Reworking a minibinder against an organic solvent tolerance-like domain

The target is an organic solvent tolerance-like N-terminal domain-containing protein from Nitrospirota. Its site combines exposed strand edges, neighbouring loops and a patch of hydrophobic side chains. A 64-residue minibinder pairs its third and fourth strands with those edges and lays a helix over the patch.

Target sequence: MSRRLFITSLLFMLLSPGLCRAADEKPKMKGPITVTSGMLSVDNKEHTALFEKNVVAKTSDMTMAADKMLIFYKEGSGDVTKIEASGNVRMFKETRAITSQNATYYADGEKVVFTGEPKAIDGENVVTGSLMTYFIKEDRSSIENSRVFLKNRKDK

Starting binder: GKDKVTVSYNGKTKTLEFEDQEIPVPDATLENVTITYEPKDGDASIGKFLKYTLIVIYYELNDN

In silico complex, binder last:
Amino acid sequence: MSRRLFITSLLFMLLSPGLCRAADEKPKMKGPITVTSGMLSVDNKEHTALFEKNVVAKTSDMTMAADKMLIFYKEGSGDVTKIEASGNVRMFKETRAITSQNATYYADGEKVVFTGEPKAIDGENVVTGSLMTYFIKEDRSSIENSRVFLKNRKDK
Amino acid sequence: GKDKVTVSYNGKTKTLEFEDQEIPVPDATLENVTITYEPKDGDASIGKFLKYTLIVIYYELNDN
Repeated sequence: MSRRLFITSLLFMLLSPGLCRAADEKPKMKGPITVTSGMLSVDNKEHTALFEKNVVAKTSDMTMAADKMLIFYKEGSGDVTKIEASGNVRMFKETRAITSQNATYYADGEKVVFTGEPKAIDGENVVTGSLMTYFIKEDRSSIENSRVFLKNRKDK
Repeated sequence: GKDKVTVSYNGKTKTLEFEDQEIPVPDATLENVTITYEPKDGDASIGKFLKYTLIVIYYELNDN
């Protein structure tokens, strides 16, 4: 089954700048959410949940894997504030992948920041940088100190 | 339907269904863990995933 909606969504973002302003109607994350790991430690004093040893988190259209994922939550409400992933971080969504040594999800900004040799891969195209930010609501990335490797590209 | 979370660890499995609750917060260490969050409307959130997971763990540790 192809990911035709992914291609259409990417093209739609590039060709219709007015619709980028409709980010308040973001694509919905579809469950179920499944997380597997060798260990889960919950610490009520630090308000953390630590998954470690081959952590794999999946939704209907996204997989994230790492050696560790540390979730910070607010006392009382349990609202997630931050997730720190470390060790062989890999994120896959449709035809896109991001790899790095570390990634941090910030609930306040609904973004994921990848550090430690981040690399974005989309088909045959590869982008590297010193720091990469994925904005979840816009399904968009920004990259600092980028280097772009395009297959079949003739110009620099 | 209701939001549902299943926590599996070391061959044990516990499943709870939820309707919007404040959570107790456990101290726990579990090995060989699989957690599945099944949202009632199909729309998932990371916050509900964690919130309901903590509740399941709390009841597993305190009602057993």

All structures and binding effects here are inferred by computation, not observed in experiments. Each mutant of the binder is compared with the reference, meaning the best design so far, initially the starting binder.

1. Problem: Are L30P and L54F together neutral for binding? Solution: No, they are predicted to be strongly detrimental. Binder Leu30, in the third strand, makes a backbone hydrogen bond with target Leu40, while Leu54, in the helix, rests against target Val42 and Tyr73. The mutant cannot be placed reliably on the target. Proline lacks an amide hydrogen and could spoil strand pairing, though this pair does not isolate its effect.

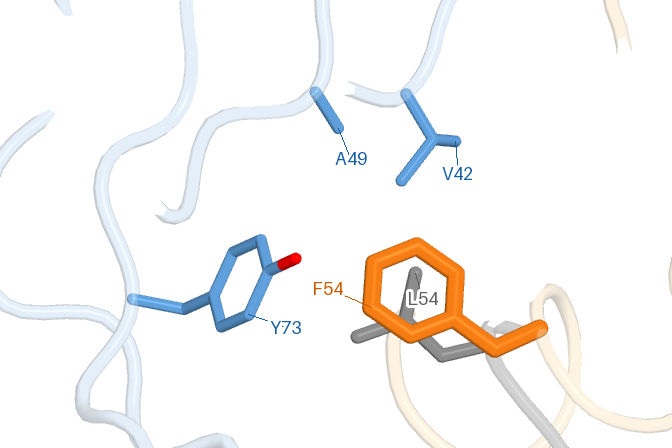
L54F beside target Val42, Ala49 and Tyr73, with the old side chain gray, the new one orange and target residues blue. Throughout, dashed lines are the polar contacts of just the one model drawn; the description keeps to bonds found in a majority of the models.

2. Problem: Does L54Y disrupt association with the target? Solution: Yes, modelled association suffers. Tyrosine keeps leucine's partners, target Val42 and Tyr73, and adds Ala49. However, binder Leu50 loses contact with target Tyr73, and binder loop residues Ile23 and Asp27 lose packing too. The larger ring may displace its neighbours.

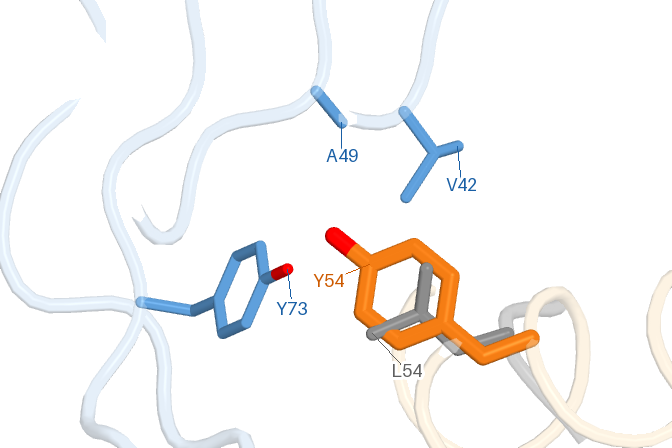
L54Y with target Val42, Ala49 and Tyr73.

3. Problem: Does L30N reduce affinity for the target? Solution: Yes, predicted affinity falls sharply, and no dependable bound structure emerges. Asparagine could in principle keep the backbone bond to target Leu40, so that contact does not explain the loss. Leucine may help hold the binder's strand in shape, a job that suits both asparagine and proline poorly.

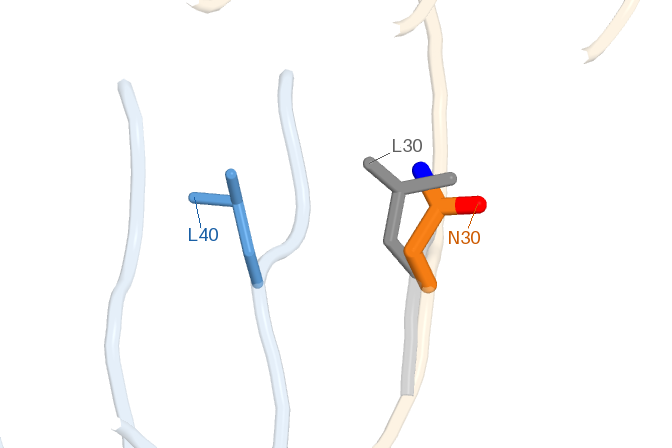
L30N with target Leu40.

4. Problem: Is combining E31N with A44Y a neutral change? Solution: No, it is computed to harm binding. Binder strand position 31 only grazes target Gly38 and Met39 either way. At binder loop position 44, tyrosine keeps alanine's backbone bond to target Met29 and its packing against Met29 and Ile33, adding target Lys30, Gly31 and Thr59. Yet binder Ile46 loses target Met29, and binder Phe49 loses target Phe51. Bulk in the loop may unsettle the helix, although either substitution could contribute.

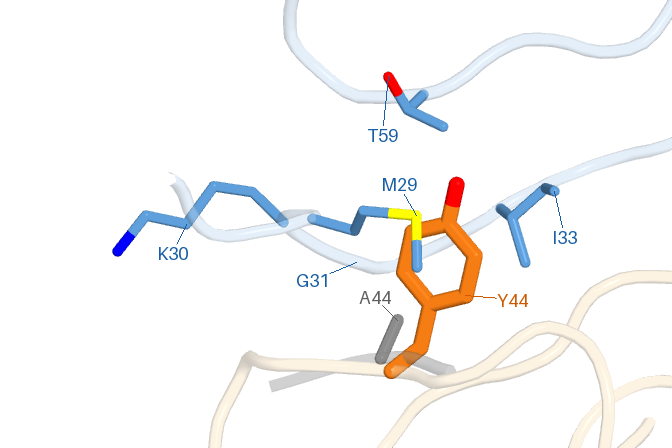
A44Y with target Met29, Lys30, Gly31, Ile33 and Thr59.

5. Problem: Do D27A and L54R disrupt association? Solution: Yes, association is predicted to weaken. Alanine at binder loop position 27 removes a negative charge near target Asp43, but sacrifices a hydrogen bond to the backbone of target Asn44. Binder Arg54 retains target Tyr73 and loses Val42, plausibly because a charged side chain suits this hydrophobic spot poorly. New contacts elsewhere, including a hydrogen bond from binder Thr29 to target Ser41, apparently do not compensate.

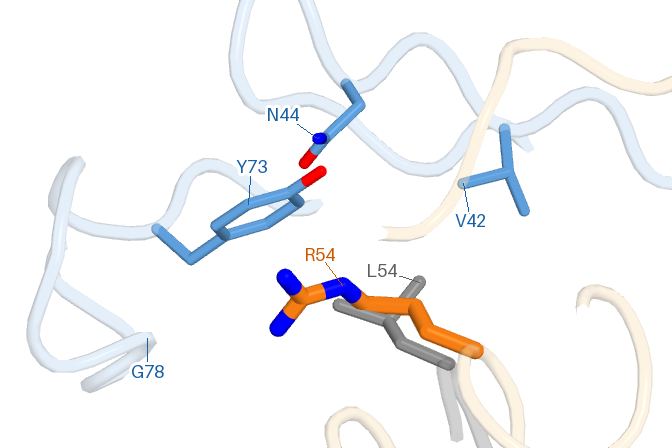
L54R with target Val42, Asn44, Tyr73 and Gly78.

6. Problem: Does A28M reduce affinity? Solution: Yes, it lowers the expected affinity. Binder Ala28, in the third strand, pairs its backbone with target Val42. The long methionine side chain may be hard to accommodate there, but the mutant's placement is too uncertain to show a cause.

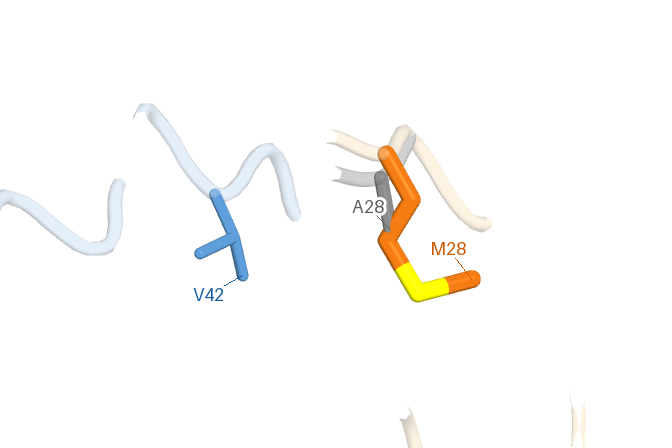
A28M with target Val42.

7. Problem: Are E38Y and L50F neutral as far as binding goes? Solution: Yes, the prediction is roughly neutral, so the reference stays. In the binder's fourth strand, Tyr38 leans on target Pro32, which glutamate hardly reached. In the helix, Phe50 keeps leucine's contacts with target Ile71, Tyr73 and Val80 and adds Ala49. Binder Phe49 meanwhile loses target Phe51, so gains and losses may cancel.

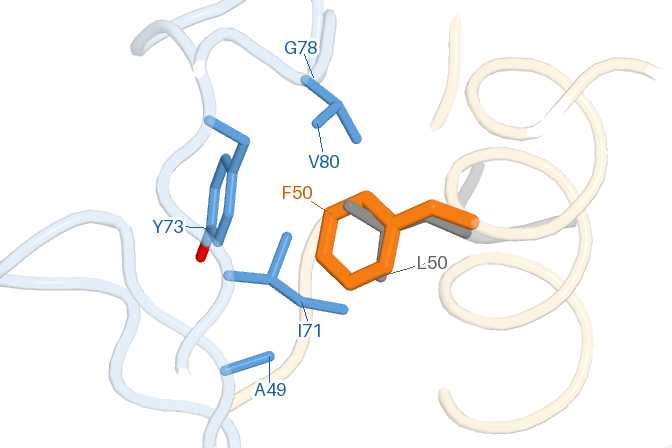
L50F with target Ala49, Ile71, Tyr73 and Val80.

8. Problem: Does A44K disrupt association? Solution: Yes, the predicted disruption is severe. Binder Ala44 bonds to the backbone of target Met29 and nestles against target Met29 and Ile33, whereas the lysine mutant has no trustworthy bound arrangement. Together with the tyrosine mutant, this suggests that the loop prefers a small residue.

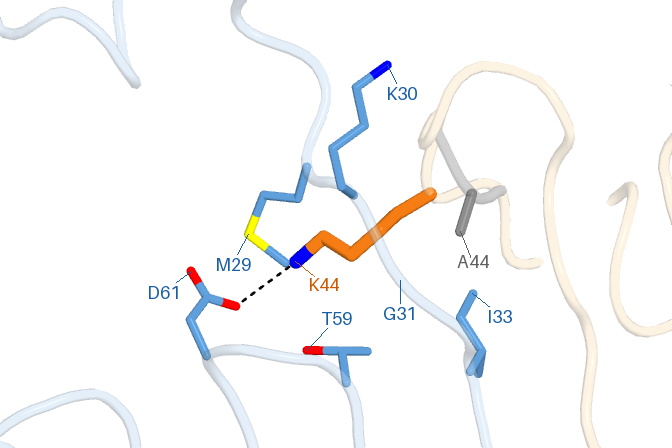
A44K with target Met29, Lys30, Ile33, Thr59 and Asp61.

9. Problem: Do Y37F and A44E reduce affinity? Solution: Yes, computed affinity drops. Binder Phe37, in the fourth strand, preserves tyrosine's backbone bond and packing with target Ile33. Binder Glu44 exchanges the backbone pairing with target Met29 for a bond to the backbone of target Lys30. Nearby, binder Gly42 loses its bond to target Gly31, and binder Asp43 its salt bridge to target Lys30. This points to a disturbed loop, without excluding a cost from Y37F.

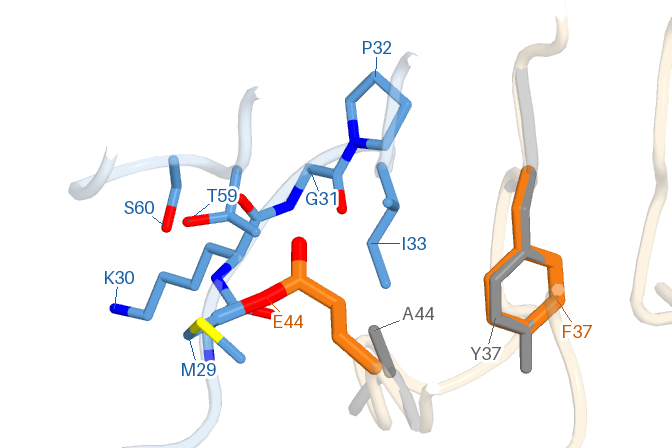
A44E and Y37F with target Met29, Lys30, Gly31 and Ile33, the old binder superimposed on the new pose.

10. Problem: Are P24K and G47S together neutral for binding? Solution: No, they are predicted to be strongly beneficial, and both enter the reference. Binder loop position 24 has no lasting target contact before or after. In the helix, Gly47 only brushed target Val80, whereas serine hydrogen-bonds to that residue's backbone. A small hydroxyl anchoring the helix is a plausible explanation, but an indirect contribution from P24K remains possible.

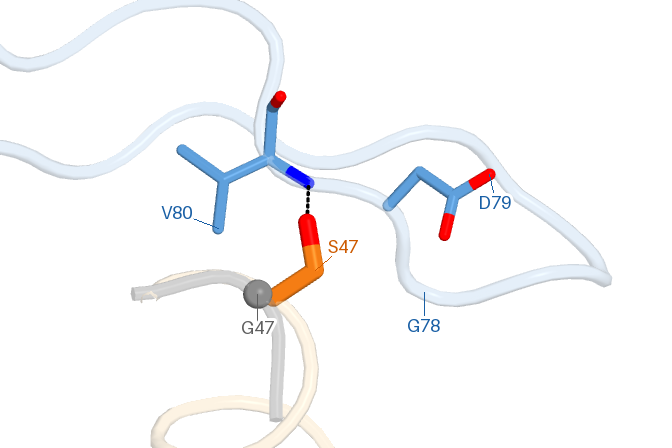
G47S with target Gly78, Asp79 and Val80.

11. Problem: Does E31R disrupt association? Solution: No, modelled association is essentially unaffected, and the reference keeps Glu31. Glutamate skims target Gly38 and Met39, while arginine brings its positive charge near target Lys53. Any repulsion seems to cost little, perhaps because both flexible side chains can turn toward water.

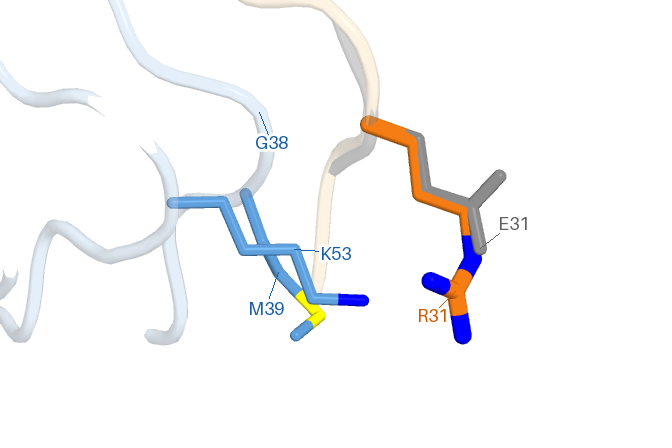
E31R with target Gly38, Met39 and Lys53.

12. Problem: Do P39L and G42S reduce affinity? Solution: Yes, predicted affinity falls steeply. In the binder loop, Pro39 lay against target Gly31 and Gly42 bonded to its backbone, but their replacements scarcely reach the target. Binder Asp43 also loses its salt bridge with target Lys30, and binder Ala44 its bond to target Met29 and packing against Ile33. Proline's rigidity, glycine's backbone freedom or both probably shape this loop.

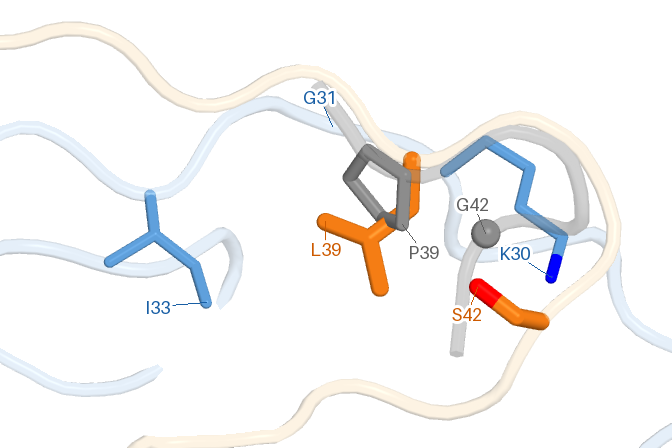
G42S and P39L with target Lys30, Gly31 and Ile33, the old binder superimposed on the new pose.

13. Problem: Is D27Y a neutral change? Solution: No, it is computed to be detrimental to binding. Tyrosine lies against target Asp43, relieving the like-charge pairing, but gives up aspartate's packing and hydrogen bond with target Asn44. The mutant containing D27A lost that bond too, suggesting that it is worth more than the repulsion costs.

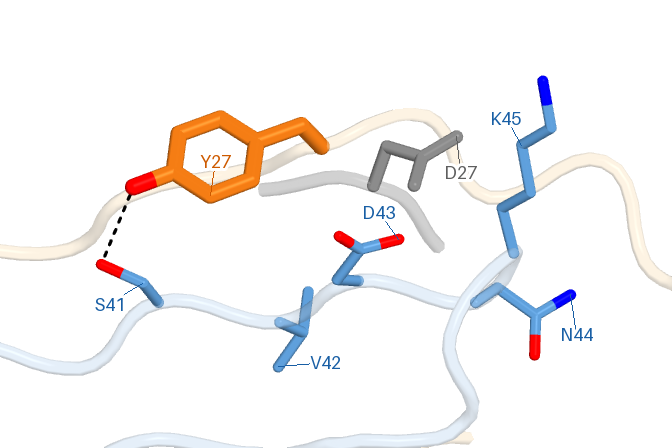
D27Y with target Val42, Asp43, Asn44 and Lys45.

14. Problem: Does V25T disrupt association? Solution: No, association is predicted to improve, and V25T joins the reference. At this binder loop position, threonine retains valine's backbone hydrogen bond to target Asn44 and its packing against target Asn44 and Tyr73. It also adds a side-chain hydrogen bond to that asparagine. Being nearly valine's shape, it probably gains the polar contact without disturbing the fit.

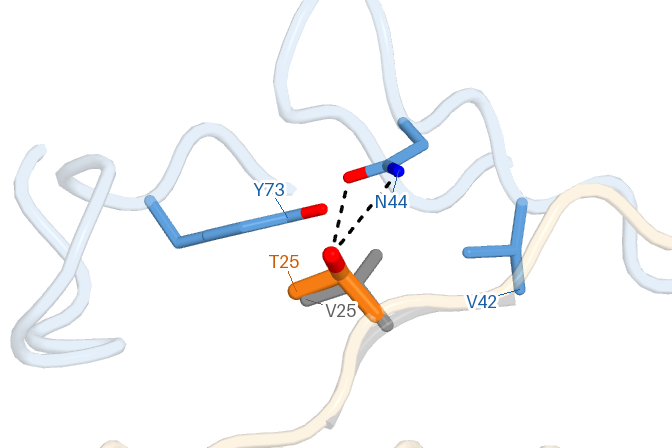
V25T with target Val42, Asn44 and Tyr73.

15. Problem: Does L54F on its own reduce affinity? Solution: Yes, expected affinity declines. Like tyrosine, phenylalanine keeps target Val42 and Tyr73 and reaches Ala49, but here binder Ile23 loses target Tyr73 and Gly76. Both rings fare worse than leucine, which suggests that aromatic bulk is the difficulty, with or without a hydroxyl.

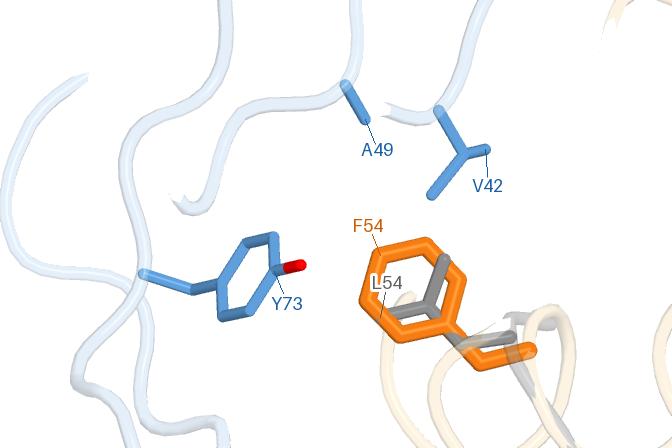
L54F with target Val42, Ala49 and Tyr73.

16. Problem: Is N32D neutral as far as binding goes? Solution: Yes, it is predicted to be about neutral, and the reference keeps Asn32. This binder residue sits between the two pairing strands and bonds backbone to backbone with target Gly38. Aspartate preserves that bond, which probably explains why the added charge matters little.

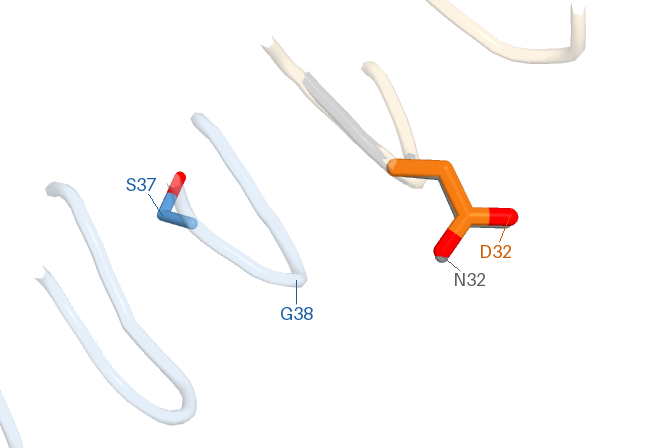
N32D with target Ser37 and Gly38.

17. Problem: Do I35F and S47W disrupt association? Solution: Yes, modelled association is badly disrupted. In the fourth strand, binder Phe35 keeps isoleucine's backbone bond with target Val35 and contact with Phe51, adding target Leu40. Binder Trp47 loses serine's bond to target Val80 and makes only glancing contacts. Binder Ile46 also loses target Val80 and Tyr105, and binder Phe49 loses target Phe51. Either larger side chain could be prying the helix away.

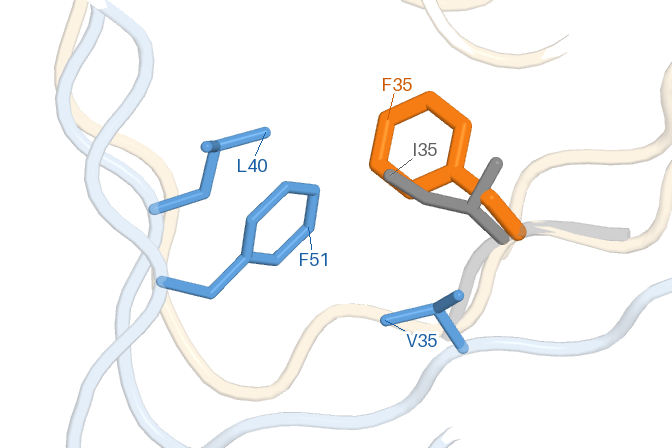
I35F with target Val35, Leu40 and Phe51.

18. Problem: Does A44K reduce affinity when made in the current reference? Solution: Yes, predicted affinity is again far lower. This time lysine can be placed, bonding to the backbones of target Met29 and Lys30 and reaching Thr59. However, alanine's backbone pairing is gone, as are binder Gly42's bond to target Gly31, binder Asp43's salt bridge to target Lys30 and binder Ile46's contact with target Met29. The glutamate mutant shows the same losses, implicating size more than the sign of the charge.

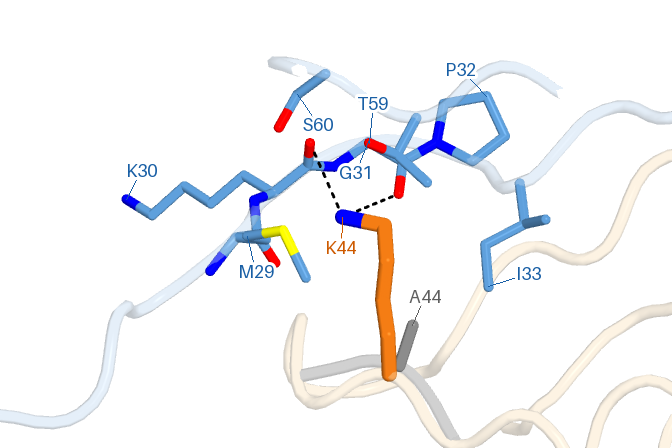
A44K with target Met29, Lys30, Gly31, Ile33 and Thr59.

19. Problem: Are I46M and L50V together neutral for binding? Solution: Yes, computed binding is about the same, and neither is carried forward. In the helix, binder Met46 trades isoleucine's contacts with target Met29, Val80 and Tyr105 for target Ile83. Binder Val50 retains leucine's partners, target Ile71, Tyr73 and Val80. The patch appears to accept more than one hydrophobic arrangement.

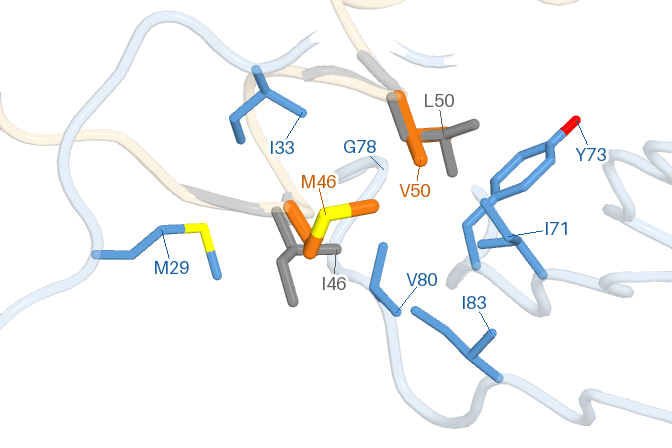
L50V and I46M with target Met29, Ile71, Tyr73, Val80 and Ile83.

The best design overall carries P24K, V25T and G47S. It is predicted to bind far better than the starting binder, and its interface is modelled with confidence.

Final binder: GKDKVTVSYNGKTKTLEFEDQEIKTPDATLENVTITYEPKDGDASISKFLKYTLIVIYYELNDN

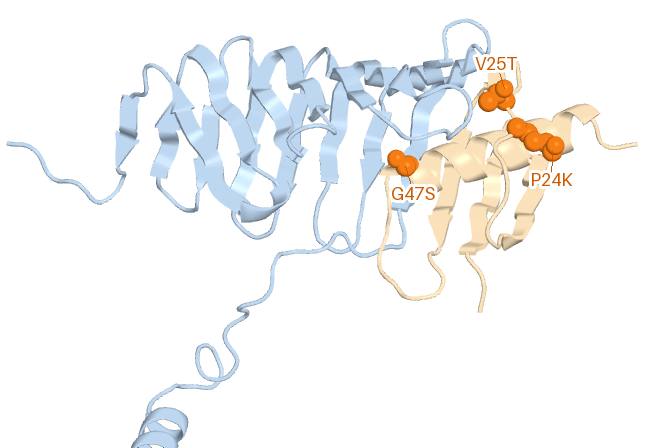
The whole final complex, with the target pale blue, the binder pale orange and side chains that differ from the start as orange spheres.

The predictions favor a binder that pairs with the target's strands, with binder Ala28, Leu30, Asn32, Val33, Ile35 and Tyr37 bonding to the target backbone between Ile33 and Val42. Side chains still matter along this edge: alanine is preferred to methionine at binder position 28, and leucine to asparagine, and probably proline, at 30. Binder positions 31 and 32 tolerate the charge changes tried singly.

Over the hydrophobic patch, the predictions favor nonpolar residues at binder positions 46, 49, 50 and 54, with some latitude at 46 and 50 and a preference for leucine at 54. Small hydroxyl side chains suit the borders: binder Thr25 bonds to target Asn44, and binder Ser47, introduced together with Lys24, bonds to target Val80. Binder Asp27 is worth keeping for its bond to target Asn44, despite the nearby negative charge.

Against the target loop from Met29 to Gly31, the favored binder keeps Pro39, Gly42, the salt-bridging Asp43 and a small Ala44. The predictions argue against reshaping that binder loop, placing large residues at 44 or aromatic ones at 54, and enlarging 35 and 47 together. A bigger side chain here often gains contacts of its own while its neighbours lose theirs.